# Nanobody mutations at an interface with FAM3B

Target, protein FAM3B isoform X3 (possibly a single domain): MHPGATAPPPRRQKCDHWTPCPPNTYAYRLLSGGGKDRHAKICFEDELLMGEKMGNIARGINIAIVSYETGKVTATRSFDMYEGDNSTPMIRFIESAPTKSLLLMVTHDDGSTRLKADAKKAIEALGSRQIRNMKFRSSWVFLAATGFELPAGLPREKINHSDDSKNRYSGWPAEIQIEGCIPREQS

Starting nanobody: QVQLVETGGGLVQAGGSLRLSCAASGNSIGNFLLGWYRQAPGKQRELVAAISPFGDPHYADSVQGRFTISRDNAKNAVYLQMNSLTPEDTAVYFCNAERRPKHPYEKDKDYWGQGTQVTVSS

Predicted complex (target, then binder):
């Protein structure tokens, strides 16, 4: 955890990375919710796309769509996977992403209870290896691209289960995150 | 205001069964996530089972297939049927009722019972 209030060196980086991203990359950080009180976040470059201060995080799966070409957010939406029937709207939102988009996904609270098989298949088609392993209050973060291939070696996905014996929140989500640097398209 | 009272704990032989009950009073718990947690000496409290307001059950891996959670909203109660018990199931079992907000900025409600002891002898 970076000290947010200490006199940090002028080296504080995009999305609070410890190490700066190289030139011609996009910084990202995907953070799940944790415990009862820790809010999920999606950060891209130096902009909080989804988070507490934006008021746009909700229970379930939270998704931001970013243009790979411009680095600008094109849409954000939250899908309650605990209550209601939101799998089909989520699939339609994912499918609405323009070509050459990045899709950034994080869970808050529970992303599993009403997550239907068709939504799992859509997310698997984006390259997820963990979405079918979602359990009650699993923490899950996922980076995908549509219309192009992400380079090998980028952190793209992480999952943690709320019933894991190492989970300090005793049945509540544990915070997990991925961060990295996505090479930009050269003009 | 919600008060939760567990009953049905006790001593049981390995391989046996117990049924825990949790009765709520004060207010209806029909819109709450209801759960059973357990705590063995020296260990953290862990989730055993939960059931959504809509009847969707969830289980810890360690009890999947052996335990069944159910709810009866008309009786304002939640139950845990525990089969094929082993000594590792020995713990104090706590009933929980929680109403988590859809949005993080909203207030939650969280109520706990006093717990009931389950002891499984070998």
């Amino acid at each position: 955890m970076h000290p947010g209030a200490t006199a940090p060196p002028p080296r504080r980086q995009k999305c609070d990375h410890w190490t700066p991203c190289p030139p011609n990359t996009y910084a990202y950080r995907l953070l799940s919710g944790g415990g009862k009180d820790r809010h999920a976040k999606i950060c891209f470059e130096d902009e909080l796309l989804m988070g507490e201060k934006m008021g746009n995080i909700a229970r379930g799966i939270n998704i931001a769509i970013v243009s790979y070409e411009t680095g600008k957010v094109t849409a954000t939406r939250s899908f309650d996977m605990y209550e209601g029937d939101n799998s089909t709207p989520m699939i339609r939102f994912i499918e609405s992403a323009p070509t050459k988009s990045l899709l950034l996904m994080v869970t808050h609270d529970d992303g599993s209870t009403r997550l239907k098989a068709d939504a799992k298949k859509a997310i698997e088609a984006l390259g997820s290896r963990q979405i079918r392993n979602m359990k009650f209050r699993s923490s899950w973060v996922f980076l995908a691209a549509t219309g192009f291939e992400l380079p090998a070696g980028l952190p793209r996905e992480k999952i943690n289960h709320s019933d894991d014996s190492k989970n300090r929140y005793s049945g509540w989500p544990a915070e997990i995150q991925i961060e990295g640097c996505i090479p930009r398209e050269q003009s | 205001q919600v008060q939760l009272v567990e009953t049905g704990g006790g001593l049981v032989q390995a391989g046996g069964s117990l049924r825990l009950s949790c009765a709520a009073s004060g207010n209806s718990i029909g819109n709450f996530l209801l759960g059973w947690y357990r705590q063995a000496p020296g260990k953290q409290r862990e989730l055993v089972a939960a059931i959504s307001p809509f009847g969707d059950p969830h289980y810890a891996d360690s009890v999947q297939g052996r335990f069944t959670i159910s709810r009866d909203n008309a009786k304002n109660a939640v139950y845990l049927q525990m089969n094929s018990l082993t000594p590792e199931d020995t713990a104090v079992y706590f009933c929980n009722a929680e109403r988590r907000p859809k949005h993080p900025y909203e207030k939650d409600k969280d109520y706990w019972g006093q717990g009931t002891q389950v002891t499984v002898s070998s």

The site is made of target loops. Tyr82 and Phe136 offer aromatic surfaces to the nanobody's CDR1 and CDR2, with Thr113 and Arg114 nearby. CDR3 meets Trp172 and a group of charged residues: Lys36, Arg59, Asp109 and Arg137. Numbering is sequential along each chain and follows no antibody scheme.

All structures and binding effects here are inferred by computation, and none is measured. Each step mutates the nanobody and is compared with the reference, the best design so far, which is initially the starting sequence.

## Step 1: aspartate 56 to histidine, aspartate 110 to isoleucine

Asp56 in CDR2 packs against the target's Thr113 and forms a salt bridge with its Arg114. Asp110 in CDR3 pairs with the target's Lys36.

The variant scores far below the reference and is dropped. It has no reliable pose, but removing negative charges that face positive ones is a likely cause.

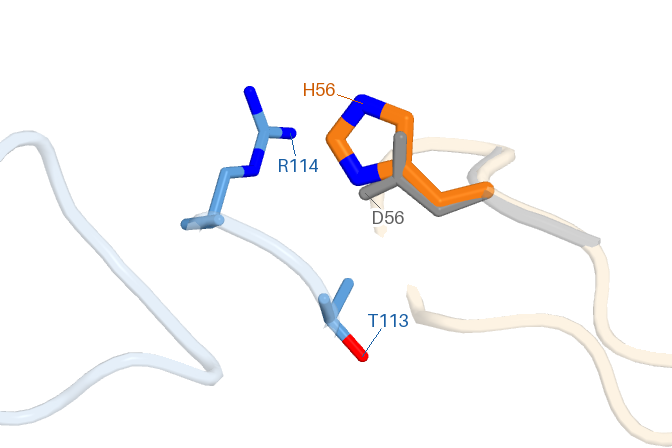
Aspartate 56 to histidine, overlaid on the earlier pose near Thr113 and Arg114, with the old side chain gray, the new one orange and target residues blue. In every panel, a dashed line is a polar contact in that particular model; the text counts only contacts that most of the models share.

## Step 2: proline 53 to phenylalanine, histidine 58 to phenylalanine

Both positions are in CDR2. Pro53 rests on the target's Tyr82, while His58 hydrogen-bonds to the target's Thr113 and packs against both it and Phe136.

The pair is predicted to be strongly deleterious and is discarded. Its placement is uncertain. Phenylalanine cannot supply histidine's hydrogen bond, and replacing proline may loosen the loop.

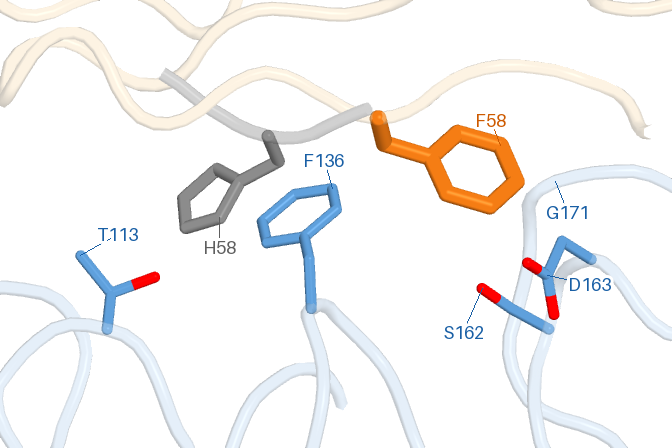
Histidine 58 to phenylalanine, with target residues including Thr113 and Phe136.

## Step 3: histidine 58 to arginine, proline 104 to asparagine

His58 lies against the target's Thr113 and Phe136. Pro104 in CDR3 packs on the target's His39, Ile57 and His108.

The modelled interface deteriorates sharply, so the reference stands. No dependable pose emerges. Long, flexible arginine may not reproduce histidine's compact fit, and asparagine lacks proline's rigid, nonpolar ring.

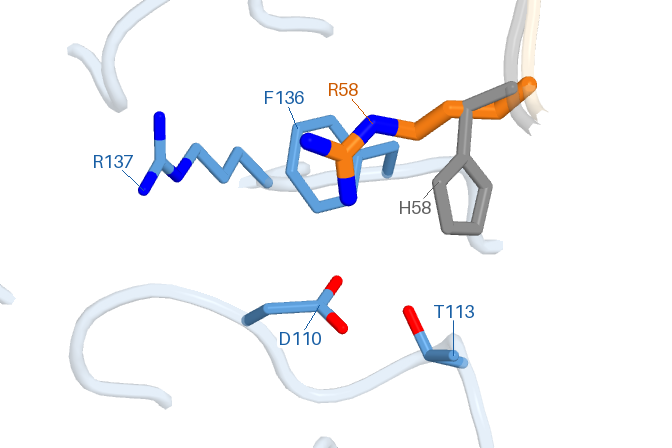
Histidine 58 to arginine, overlaid on the earlier pose near the target's Thr113, Phe136 and Arg137.

## Step 4: proline 53 to methionine, proline 101 to valine

Pro53 contacts the target's Tyr82, whereas Pro101 in CDR3 only grazes its Arg59.

These mutations are expected to hurt badly and are not kept. The new contacts are unresolved. Proline restricts the backbone, so either replacement could disturb a loop's shape.

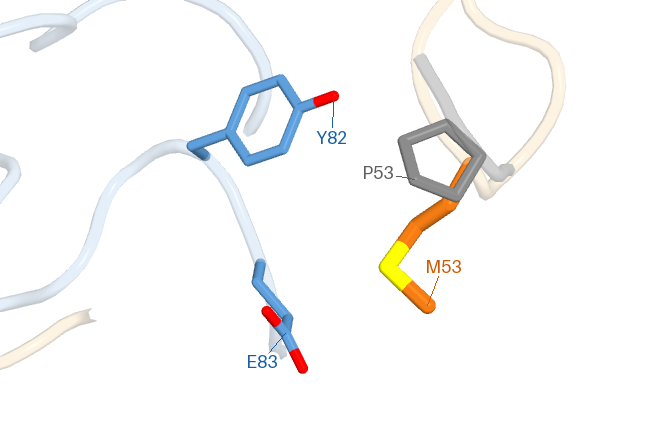
Proline 53 to methionine, beside the target's Tyr82 and Glu83.

## Step 5: leucine 33 to phenylalanine, aspartate 56 to lysine

Leu33 in CDR1 packs on the target's Tyr82 and Phe136, and Asp56 pairs with its Arg114.

The combination is predicted to destabilize the complex greatly and is set aside. Without a trustworthy pose, the cause is conjecture: lysine would repel Arg114, and phenylalanine may crowd the target's aromatic rings.

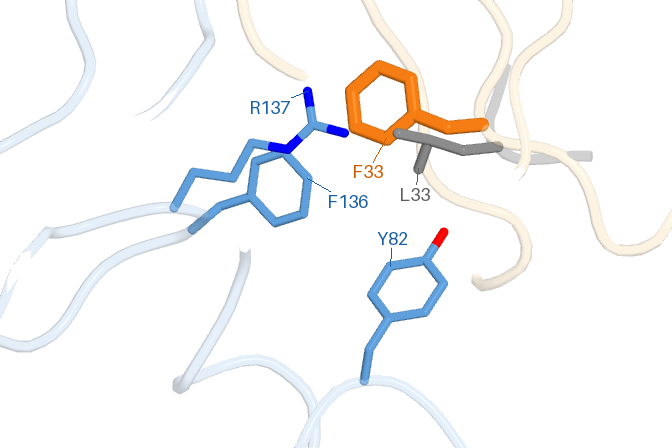
Leucine 33 to phenylalanine, with the target's Tyr82, Phe136 and Arg137.

## Step 6: phenylalanine 54 to arginine, lysine 102 to arginine

Phe54 in CDR2 packs against the target's Glu83. Lys102 in CDR3 makes a backbone-to-backbone hydrogen bond with the target's Arg59.

The variant scores far below the reference, which is retained. It cannot be placed with confidence. Arginine could in principle pair with Glu83, but the flat ring at position 54 may matter more.

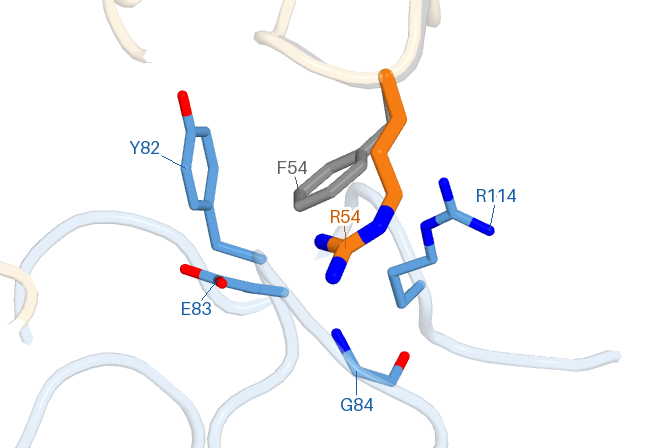
Phenylalanine 54 to arginine, overlaid on the earlier pose near the target's Tyr82, Glu83 and Arg114.

## Step 7: aspartate 56 to serine, lysine 102 to arginine

Asp56 meets the target's Arg114 through its side chain, while Lys102 meets the target's Arg59 through its backbone.

This pair is predicted to be highly deleterious and is dropped, with no settled pose. Arginine can make the same backbone bond as lysine, so the lost charge at 56 is the simpler explanation. However, Arg102 also appears in step 6 and cannot be cleared.

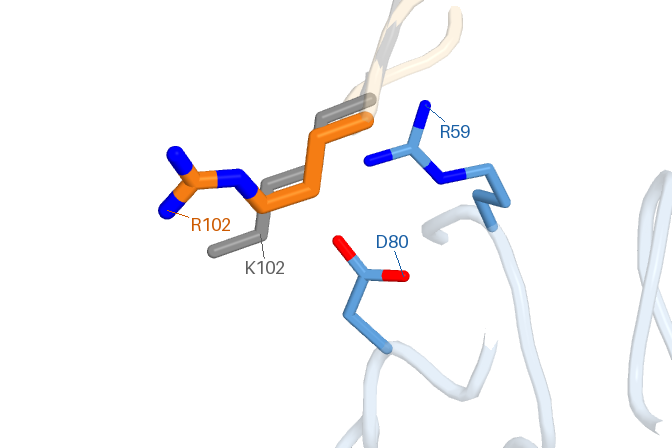
Lysine 102 to arginine, with the target's Arg59 and Asp80.

## Step 8: phenylalanine 54 to arginine, aspartate 108 to valine

Phe54 lies on the target's Glu83, and Asp108 in CDR3 just brushes the target's Lys36.

The modelled interface deteriorates severely, and neither mutation is kept. The pose is unreliable. Sharing Arg54 with step 6 casts suspicion on the loss of the ring, although both mutations also add positive charge overall, near a site rich in basic residues.

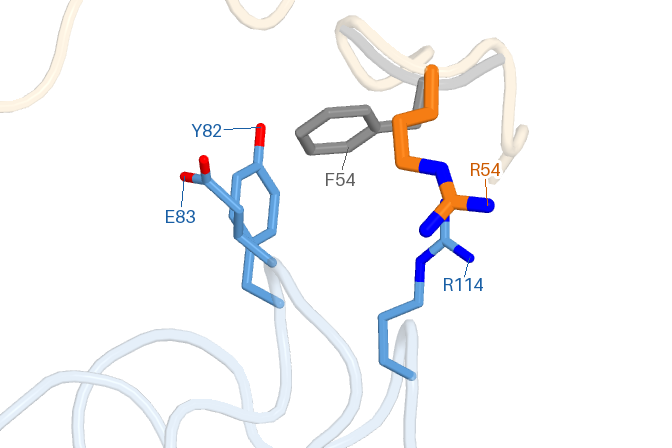
Phenylalanine 54 to arginine, overlaid on the earlier pose beside the target's Tyr82, Glu83 and Arg114.

## Step 9: leucine 33 to tryptophan, histidine 58 to leucine

Both original residues touch the target's Phe136. Leu33 also reaches its Tyr82, and His58 bonds to its Thr113.

A large destabilization is predicted, and the reference is unchanged. The model gives no firm placement. Tryptophan, like phenylalanine, may be too bulky at 33, and leucine offers Thr113 no side-chain hydrogen bond.

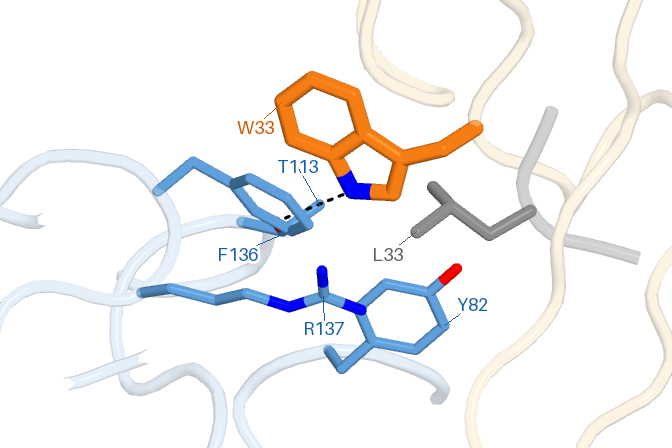
Leucine 33 to tryptophan, with the target's Tyr82, Thr113, Phe136 and Arg137.

## Step 10: alanine 50 to glycine, glutamate 98 to threonine

Ala50 in CDR2 makes marginal contact with the target's Phe136. Glu98 in CDR3 forms a salt bridge with the target's Arg137 and packs on its Trp172.

The mutations are expected to hurt considerably and are discarded. No convincing pose results. Threonine lacks the charge and reach to pair with Arg137, and glycine may make CDR2 more mobile.

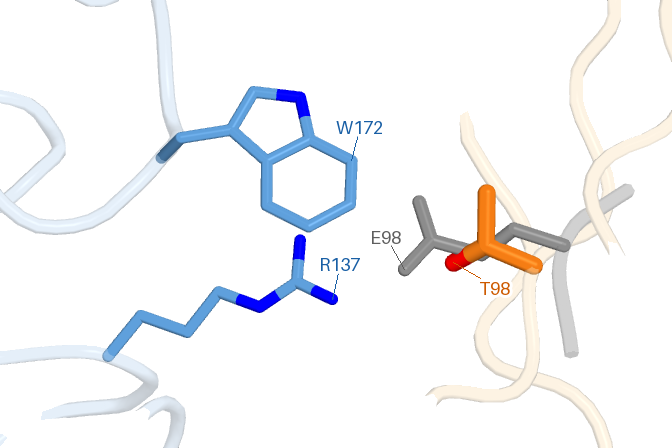
Glutamate 98 to threonine, with the target's Arg137 and Trp172.

## Step 11: glutamate 98 to tryptophan, arginine 100 to histidine

Glu98 pairs with the target's Arg137 and touches its Trp172. Arg100, also in CDR3, packs on the target's Lys36 and Trp172 and forms a salt bridge with its Asp109. It also hydrogen-bonds to the Lys36 backbone and, through its own backbone, to Arg59.

The variant scores far below the reference and is not kept. Its contacts cannot be assigned. As in step 10, Arg137 loses its acidic partner, which may be explanation enough, so the effect of His100 is unknown.

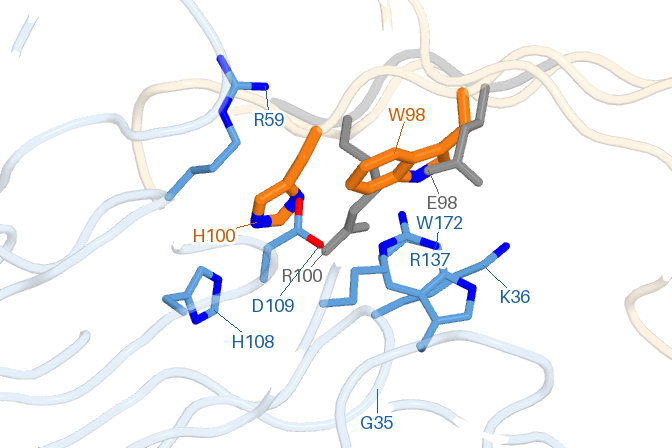
Arginine 100 to histidine and glutamate 98 to tryptophan, with target residues including Lys36, Asp109, Arg137 and Trp172.

## Step 12: histidine 58 to valine, histidine 103 to phenylalanine

His58 bonds to the target's Thr113 and packs on its Phe136. His103 in CDR3 lightly touches the target's Ile57 and Ala58.

The pair is predicted to be deleterious, though less severely than earlier ones, and is dropped. The pose is again uncertain. Like the other replacements at 58, valine probably cannot combine histidine's ring packing with its hydrogen bond.

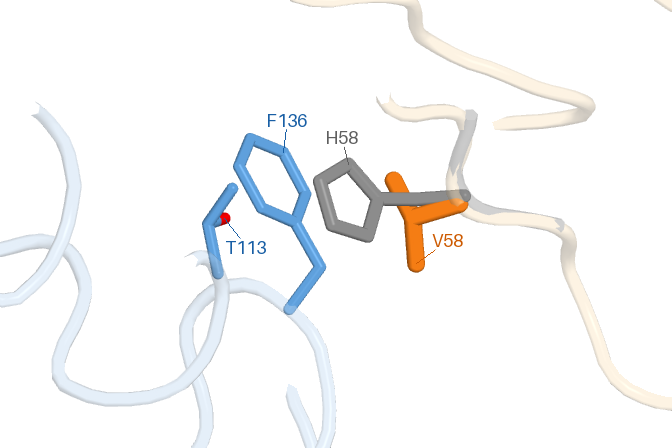
Histidine 58 to valine, overlaid on the earlier pose near the target's Thr113 and Phe136.

## Step 13: phenylalanine 32 to tyrosine, serine 52 to threonine

Phe32 in CDR1 has no consistent contact with the target. Ser52 in CDR2 packs on the target's Tyr82.

The modelled interface improves, and this variant becomes the reference. Thr52 still packs on Tyr82, Tyr32 has no lasting target contact, and the nanobody's Pro53 loses its contact with Tyr82. Threonine's extra methyl may fit the ring more snugly, but the contacts do not explain the gain or show which mutation provides it.

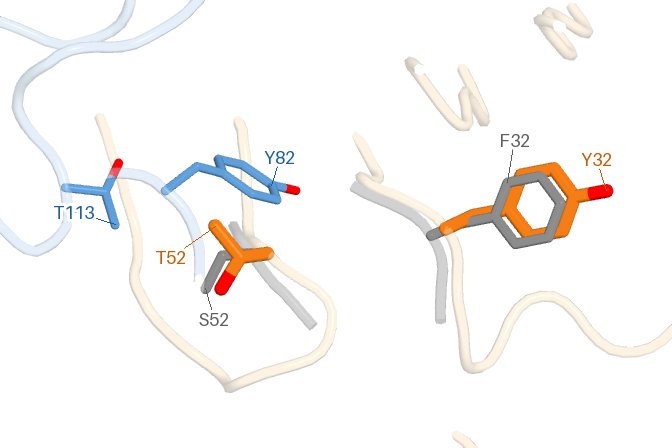
Serine 52 to threonine and phenylalanine 32 to tyrosine, with the target's Tyr82 and Thr113.

## Step 14: aspartate 56 to serine, proline 104 to alanine

In the new reference, Asp56 still contacts the target's Thr113 and Arg114, and Pro104 packs on its His39.

The variant scores far below this reference and is discarded. It lacks a credible pose. Serine again removes the salt bridge, and alanine, like asparagine, gives up proline's ring, so either could be responsible.

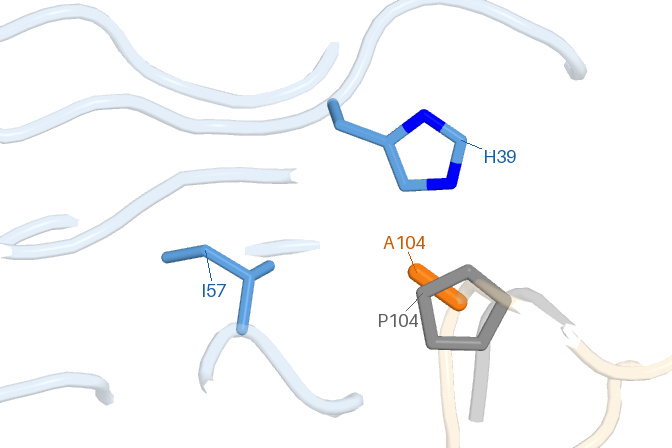
Proline 104 to alanine, with the target's His39 and Ile57.

## Step 15: arginine 100 to asparagine, tyrosine 105 to serine

In the reference, Arg100 pairs with the target's Asp109, packs on its Trp172 and bonds through the backbone to its Arg59. It also lies close to the target's like-charged Arg137. Tyr105 in CDR3 makes no stable target contact.

The pair is predicted to be beneficial and is carried forward. Asn100 keeps the backbone bond, hydrogen-bonds to Asp109 and packs on Tyr82 instead of Trp172. Ser105 just skims the target's His39. A neutral amide may relieve repulsion from Arg137 while still satisfying Asp109, though Ser105 could contribute. His100 would probably also ease that repulsion, but it is only tried alongside the loss of Glu98.

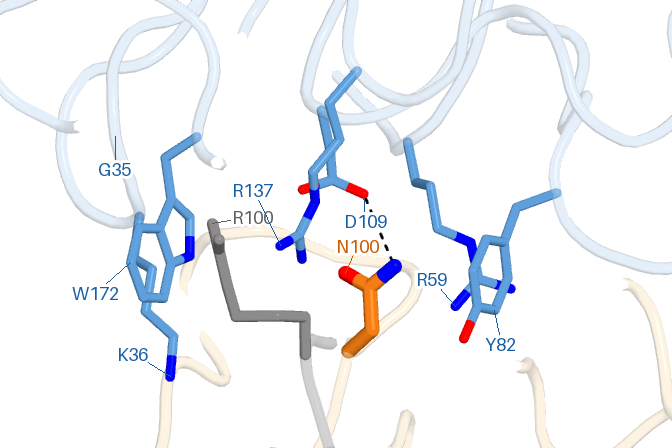
Arginine 100 to asparagine, with target residues including Arg59, Tyr82, Asp109 and Arg137.

## The resulting design

The best design overall, from step 15: QVQLVETGGGLVQAGGSLRLSCAASGNSIGNYLLGWYRQAPGKQRELVAAITPFGDPHYADSVQGRFTISRDNAKNAVYLQMNSLTPEDTAVYFCNAERNPKHPSEKDKDYWGQGTQVTVSS

It carries Tyr32, Thr52, Asn100 and Ser105 and scores far above the starting nanobody, with a moderately confident predicted interface. Pro53 again touches the target's Tyr82, and Lys107 pairs with the target's Asp37. In the framework, Leu47 packs on the target's Phe136 and Gly171, and Asp61 pairs with its Lys135 while lying near its like-charged Asp163.

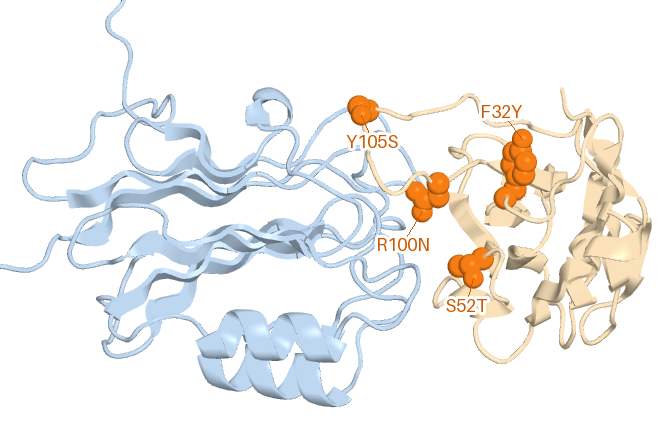
The whole final complex, with the target pale blue, the nanobody pale orange and the side chains that differ from the start as orange spheres.

## What this target wants from a binder

Because every step changes two residues, these preferences are inferences. The predictions favor acids at nanobody positions 56 and 98, facing the target's Arg114 and Arg137, and histidine at 58 to bond with Thr113 while packing on Phe136. At 100, they favor a small, neutral hydrogen-bonding residue that reaches the target's Asp109, as seen with asparagine together with Ser105.

Around the target's Tyr82 and Phe136, they favor modest side chains at 33 and 52, such as leucine and threonine (the latter tried only with Tyr32), along with Pro53 and an aromatic ring at 54. In CDR3, they favor keeping Pro104 against the target's His39 and the backbone bond from position 102 to its Arg59.

The predictions argue against neutralizing or reversing the acids at 56 and 98, putting bulky aromatics at 33 or arginine at 54, and replacing His58 or the loop prolines.